# Mutating a nanobody at its interface with CutA

A glutamate in a loop, just after a proline and a tyrosine, marks the site examined here on CutA, the bacterial divalent-cation tolerance protein. It offers a binder both a negative charge and an accessible backbone. The binder is a nanobody of 126 residues. All structures and binding outcomes below are computational estimates, and none has been measured.

Target sequence: MSNNTDQLVEEGVLLVLVTCPMDQSEGIASSLLESKLAVCINIIPRVKSFYRWQGKVQQDNESLMLIKCSSDNYRALEESILDMHPYELPEIITVSVSGGLSDYLNWVLHPDKNKSE

Starting nanobody: AVQLQASGGGFVQPGGSLRLSCAASGFTVSDYSMGWFRQAPGKEREFVSAIKRIRDRTYYADSVKGRFTISRDNSKNTVYLQMNSLRAEDTATYYCARFASNKRSNVTKPENVDVWGQGTQVTVSS

Numbering runs sequentially along each chain and follows no antibody scheme. The glutamate is the target's Glu88, in the loop from His85 to Glu91. A helix carrying Leu82, Asp83 and Met84 precedes the loop, and nearby strands present Tyr51, Trp53 and Glu62. The nanobody's second binding loop, CDR2, meets the helix side of the site, and its third, CDR3, meets the strand side.

Each variant is compared with the parent sequence, meaning the best design up to that point.

## R55S and R57N

With R55S and R57N, predicted affinity for CutA decreases. In the parent, the binder's Arg55 forms salt bridges with target Glu78 and Glu79, and its Arg57 with Glu79 and Asp83. Short, neutral side chains cannot supply these charge pairs, which may explain the loss, although the variant cannot be placed reliably on the target. Neither mutation is kept.

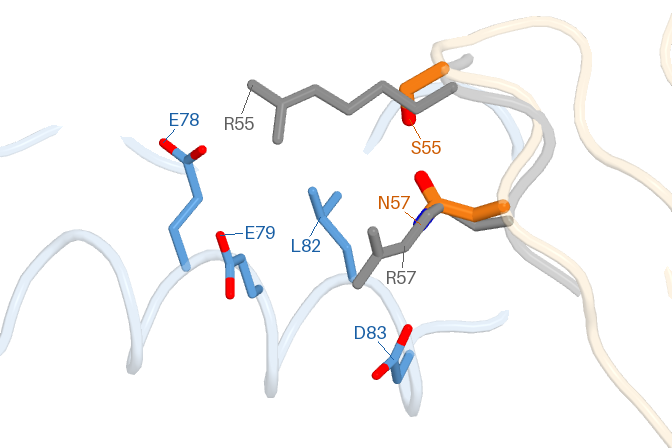
R55S and R57N near target Glu78, Glu79, Leu82 and Asp83, with old side chains gray, new ones orange and target residues blue. Dashes in these pictures mark polar contacts in a single prediction; the text counts only contacts that most of the models share.

## R53G and S105P

Introduced into the parent sequence, R53G and S105P produce a loss in predicted binding. Glycine removes the side chain with which binder Arg53 pairs with target Glu88, while proline changes the backbone where Ser105 hydrogen-bonds to that same glutamate. The modelled complex is too uncertain to show new contacts, and the parent stays.

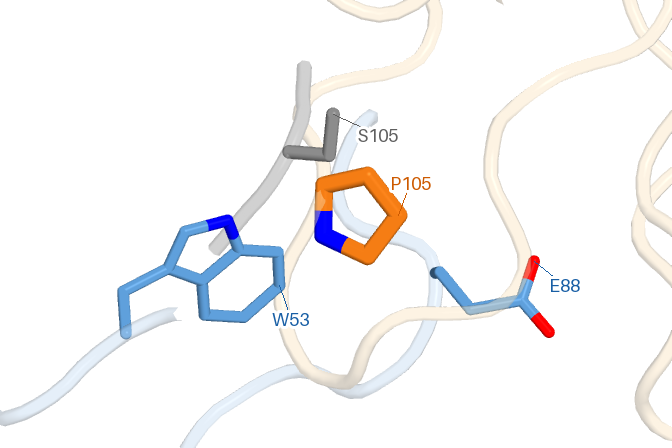
S105P beside target Trp53 and Glu88.

## K52F and S105P

K52F and S105P are predicted to make the binder superior to its parent. Binder Lys52 hydrogen-bonds to the target backbone at His85 and Tyr87, whereas phenylalanine lies against Pro86, Tyr87 and Glu88. The new Pro105 only grazes this loop, and binder Arg55 loses its salt bridges.

Because S105P also appears in the preceding, weaker variant, the aromatic packing is a plausible source of the gain, though it is not tested alone. Both mutations are carried forward.

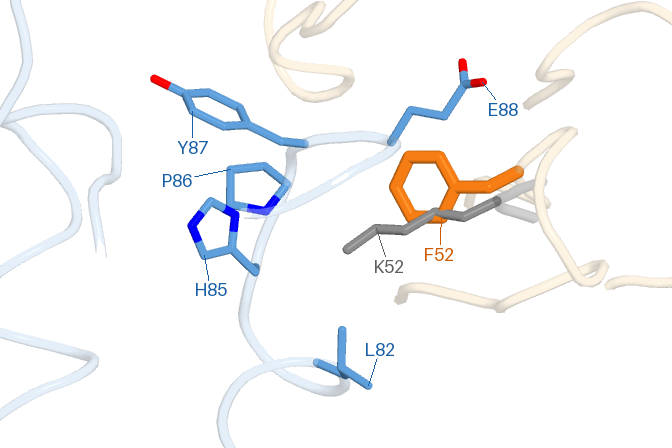
K52F with target Leu82 and the stretch from His85 to Glu88.

## A100N and P105L

Per the model, A100N and P105L greatly enhance recognition of CutA. Their own contacts are modest: Asn100 brushes target Trp53, where alanine has no stable contact, and Leu105 skims Pro86 and Tyr87. The clearer change is at binder Asn102, which gains a hydrogen bond to target Tyr51 and packing against Tyr51 and Trp53. The pair may therefore act indirectly, by adjusting the shape of CDR3. Both join the parent sequence.

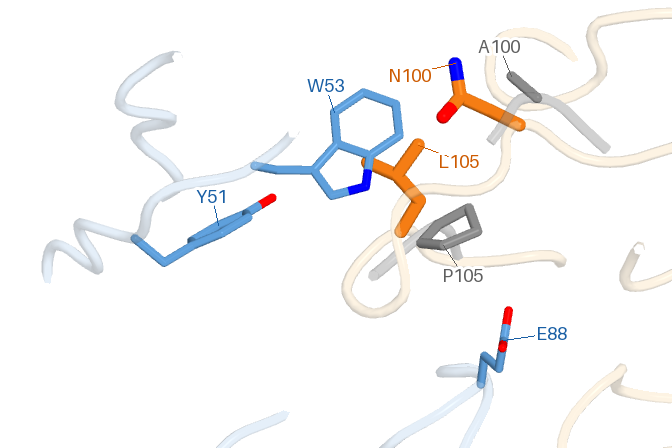
A100N and P105L near target Tyr51, Trp53 and Glu88.

## Y59L and K103P

The computed effect of Y59L and K103P on binding is favorable. Leu59 retains the tyrosine's contacts with target Met84, His85 and Pro86, giving up Asp83. Pro103 preserves the backbone hydrogen bonds to target Glu88 and Leu89 and now rests against Trp53, while binder Asn106 gains a hydrogen bond to target Gln24. Proline restricts backbone motion, so it may steady a useful CDR3 conformation. Both mutations are kept.

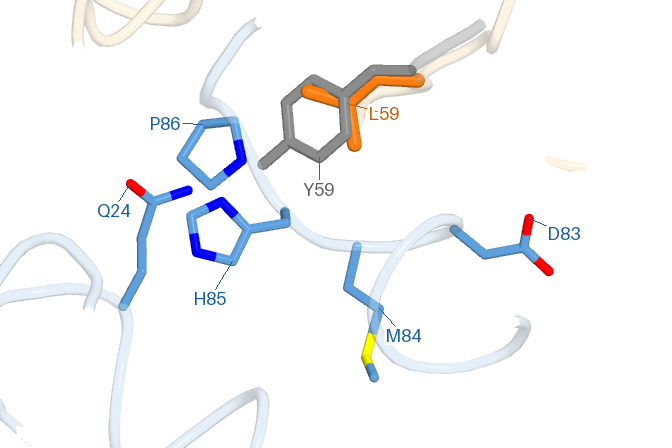
Y59L with target Gln24, Asp83, Met84, His85 and Pro86.

## N102G and N106D

With N102G and N106D, affinity is expected to stay about the same. Gly102 gives up the hydrogen bond to target Tyr51, and Asp106 keeps the one to Gln24 but brings a negative charge near target Asp23. New contacts may compensate, including binder Pro103 against target Tyr51 and a hydrogen bond from binder Ser101 to target Gln54. The parent is retained.

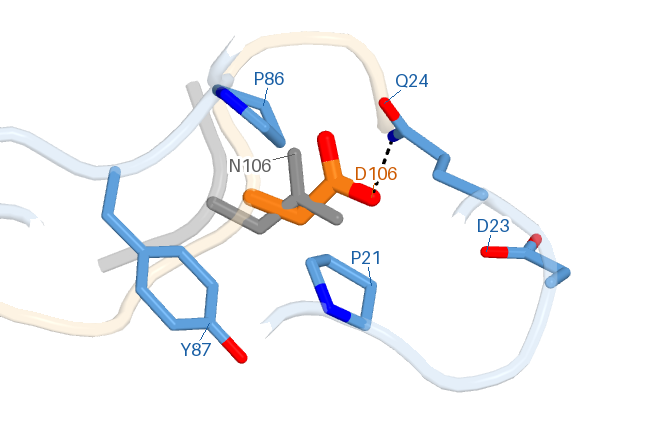
N106D among target Pro21, Asp23, Gln24 and Pro86.

## R57W and T58L

Placed in the parent sequence, R57W and T58L weaken predicted binding. Binder Arg57 by now hydrogen-bonds to the target backbone at Leu82, His85 and Tyr87. Tryptophan retains only packing against Leu82, and the binder's Leu58 adds little contact. Arginine can donate hydrogen bonds in several directions, a role that bulk probably cannot fill. The pair is set aside.

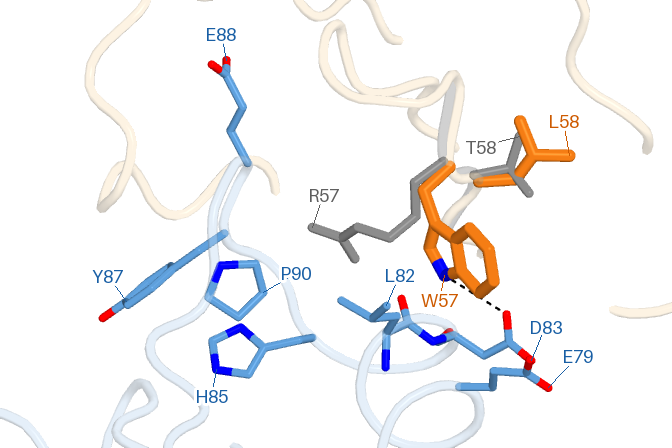
R57W and T58L near target Leu82, Asp83, His85, Tyr87 and Pro90.

## N100W and N102I

N100W and N102I leave the binder on par with its parent in predicted binding. Trp100 loses the asparagine's contact with target Trp53, and Ile102 only brushes Tyr51 and Trp53, with no hydrogen bond. Neighbors again seem to compensate: the backbone of binder Ser101 bonds to target Trp53, and Pro103 reaches target Tyr51. Neither mutation is adopted.

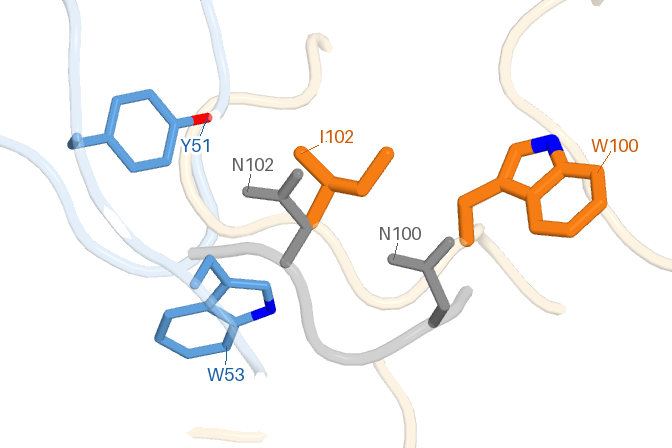
N100W and N102I beside target Tyr51 and Trp53.

## L59W and N102K

According to the model, L59W and N102K severely impair recognition. Trp59 exchanges contact with target His85 for a hydrogen bond to the Asp83 backbone. Lys102 leaves target Tyr51 and Trp53 for a salt bridge with Asp60, and binder Asn100 and Asn106 lose their respective links to target Trp53 and Gln24. The new polar bonds apparently fail to repay what is disturbed, and the parent stands.

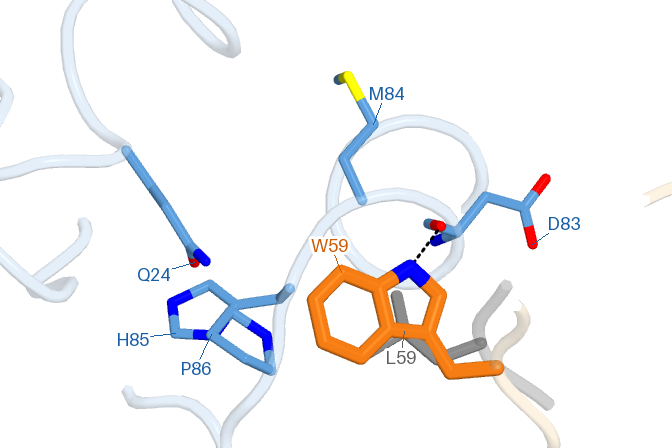
L59W with target Asp83, Met84, His85 and Pro86.

## F52G and T58N

The predicted effect of F52G and T58N is strongly unfavorable. Glycine removes the ring that covers target Pro86, Tyr87 and Glu88, and Asn58 makes no lasting contact. Binder Arg53 also loses its salt bridge to target Glu88, and Ile54 its packing against target Leu89, although both gain backbone hydrogen bonds. This suggests that Phe52 helps position its neighbors. Both mutations are dropped.

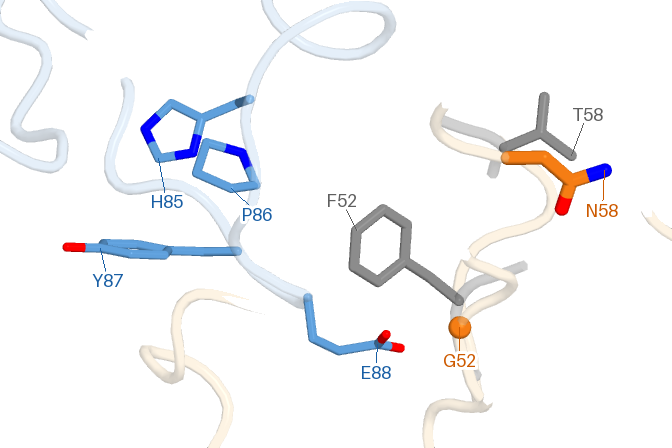
F52G and T58N by the target loop from His85 to Glu88.

## N100Y and N106M

With N100Y and N106M, computed affinity falls. Tyr100 does not maintain the contact with target Trp53, and binder Asn102 loses its packing against target Tyr51. Met106 still fits against target Pro21 and Pro86, but touches Gln24 without hydrogen-bonding to it. Either change could be responsible, and neither is carried forward.

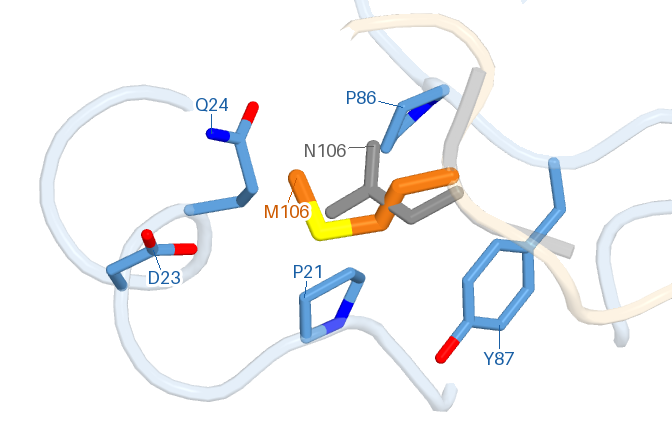
N106M among target Pro21, Asp23, Gln24 and Pro86.

## S101R and K109Y

Added to the parent sequence, S101R and K109Y produce essentially no net change in modelled binding. Arg101 lies more fully against target Trp53 than serine does, but binder Asn100 loses that contact. Tyr109 replaces a salt bridge to target Asp23 with a hydrogen bond, and binder Arg104 releases target Thr19 and Tyr87. Gains and losses appear to balance, and the parent remains.

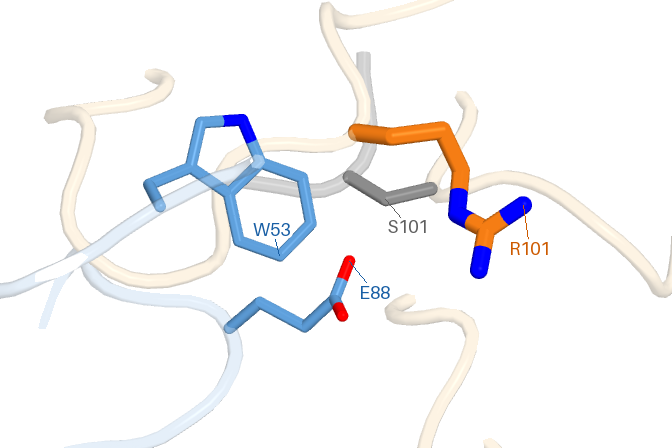
S101R near target Trp53 and Glu88.

## F52W and N106L

F52W and N106L are expected to make the binder far inferior to its parent. Trp52 touches the same target residues as phenylalanine, but binder Arg57 and Leu59 both lose contact with target His85, perhaps because the larger ring crowds them. Leu106 cannot hydrogen-bond to target Gln24, and the salt bridge from binder Lys109 to target Asp23 disappears. The variant is discarded.

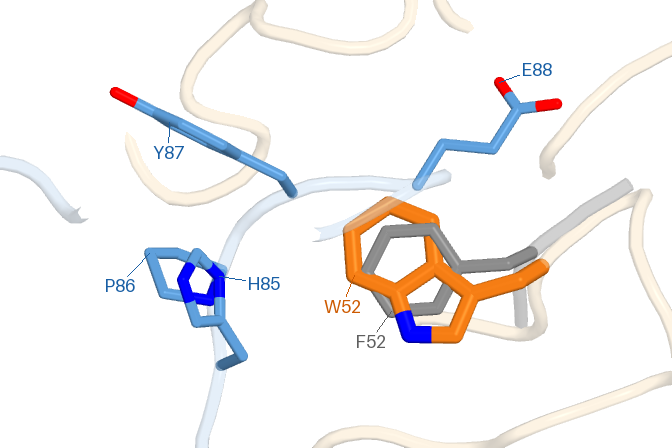
F52W against target His85, Pro86, Tyr87 and Glu88.

## I54Y and L105W

In the model, I54Y and L105W impair recognition of CutA. Tyr54 meets target Glu88 and Leu89 just as isoleucine does, and Trp105 remains only lightly engaged. The contacts do not explain the decline. The parent keeps Ile54 and Leu105.

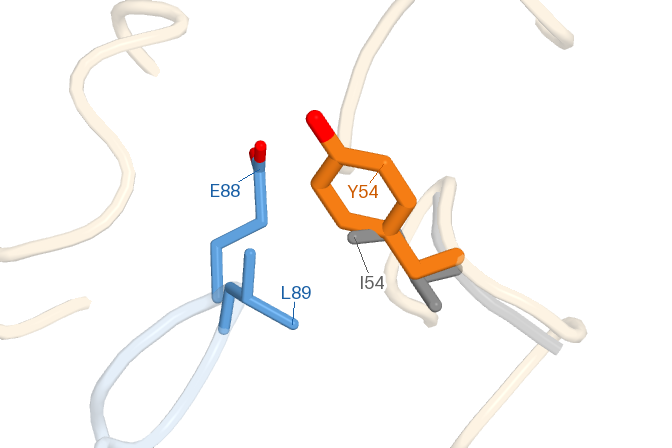
I54Y beside target Glu88 and Leu89.

## S101L and R104I

For S101L and R104I, the computed effect on binding is unfavorable. Binder Arg104 lies against target Tyr51 and Tyr87, hydrogen-bonds to Thr19 and forms salt bridges with Glu62 and Glu91. Isoleucine preserves only the packing. Losing the polar interactions in this acidic patch probably outweighs the closer contact of Leu101 with target Trp53. Neither mutation is kept.

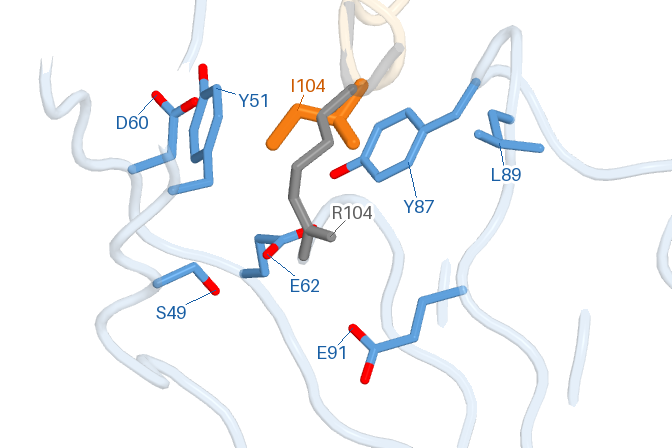
R104I among target Tyr51, Glu62, Tyr87 and Glu91.

## F52Y and I54E

With F52Y and I54E, predicted affinity drops sharply. Tyr52 retains the ring's contacts and adds a hydrogen bond to the backbone of target Pro86, though binder Leu59 slips off target His85. Glu54 gives up the isoleucine's packing and places a negative charge beside target Glu88. Repulsion is a likely contributor, but a cost from the tyrosine cannot be excluded. The parent is unchanged.

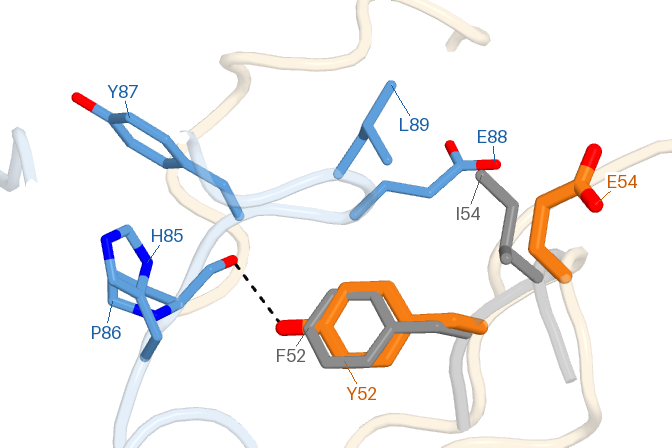
F52Y and I54E along the target loop from His85 to Leu89.

## R53Y and R104H

Introduced together, R53Y and R104H produce a loss in modelled binding. Tyr53 still touches target Glu88 but cannot form a salt bridge. His104 stays against target Tyr51 and Tyr87 and hydrogen-bonds to Asp60, yet loses Thr19, Glu62 and Glu91. Packing survives at both positions, which points toward the missing positive charges. The arginines stay.

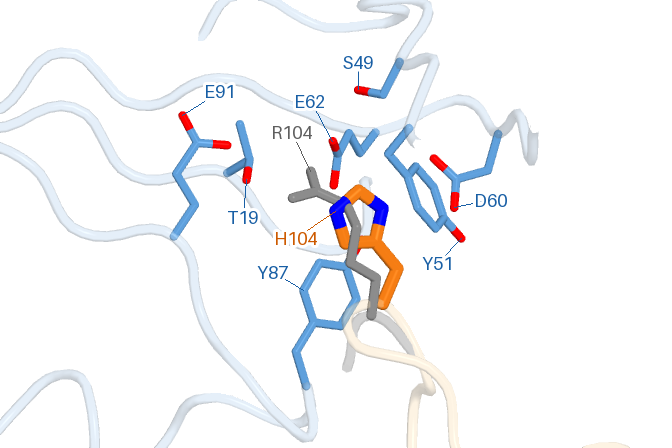
R104H with target Thr19, Tyr51, Asp60, Glu62, Tyr87 and Glu91.

## R57N and N106F

In predicted binding, R57N and N106F leave the nanobody far below its parent. Asn57 keeps the hydrogen bond to the backbone of target Leu82 but loses those to His85 and Tyr87. Phe106 touches target Gln24 without a hydrogen bond, and binder Lys109 parts from target Asp23. Weakening polar contacts in both CDRs may account for the size of the loss. Neither mutation is retained.

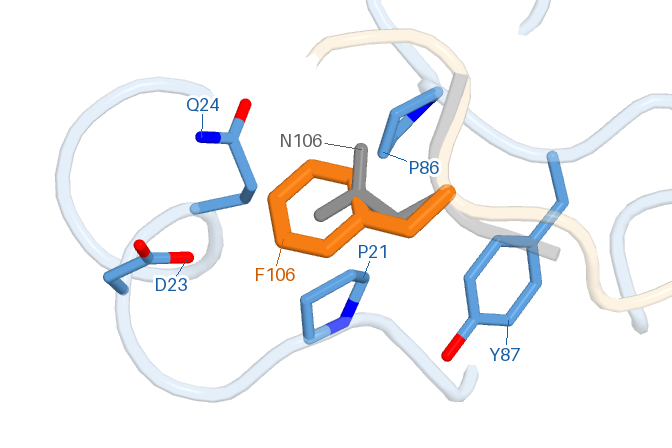
N106F among target Pro21, Asp23, Gln24 and Pro86.

## What CutA wants from a binder

The best design of the series carries K52F, Y59L, A100N, K103P and S105L, the last by way of proline. Its interface is modelled with confidence, and it is predicted to bind far better than the starting nanobody.

Final sequence: AVQLQASGGGFVQPGGSLRLSCAASGFTVSDYSMGWFRQAPGKEREFVSAIFRIRDRTLYADSVKGRFTISRDNSKNTVYLQMNSLRAEDTATYYCARFNSNPRLNVTKPENVDVWGQGTQVTVSS

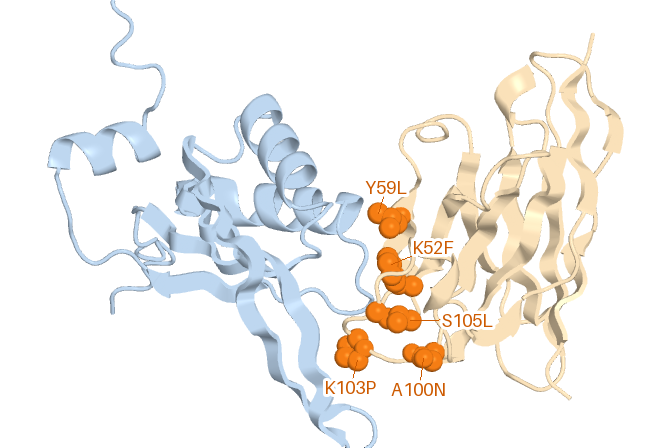
The final complex, with CutA pale blue, the nanobody pale orange and side chains that differ from the start as orange spheres.

Because the mutations come in pairs, preferences at single positions are inferences. Along the target's central loop, the predictions favor moderately sized hydrophobic side chains at the binder's Phe52, Ile54 and Leu59, together with backbone hydrogen bonds from its Pro103 and Val107. They also favor arginine at binder positions 53, 57 and 104, facing respectively the target's Glu88, its backbone from Leu82 to Tyr87, and its Glu62 and Glu91.

At binder position 106, a small polar side chain that hydrogen-bonds to target Gln24 fares best, and Asn100 with Leu105 is a favored CDR3 pairing. Binder positions 100, 101, 102 and 109 tolerate some substitutions without gain.

The predictions argue against glycine or a larger ring at binder position 52, a negative charge at 54, hydrophobic replacements at 106, and trading the arginines at 53, 57 or 104 for side chains that lose their polar contacts.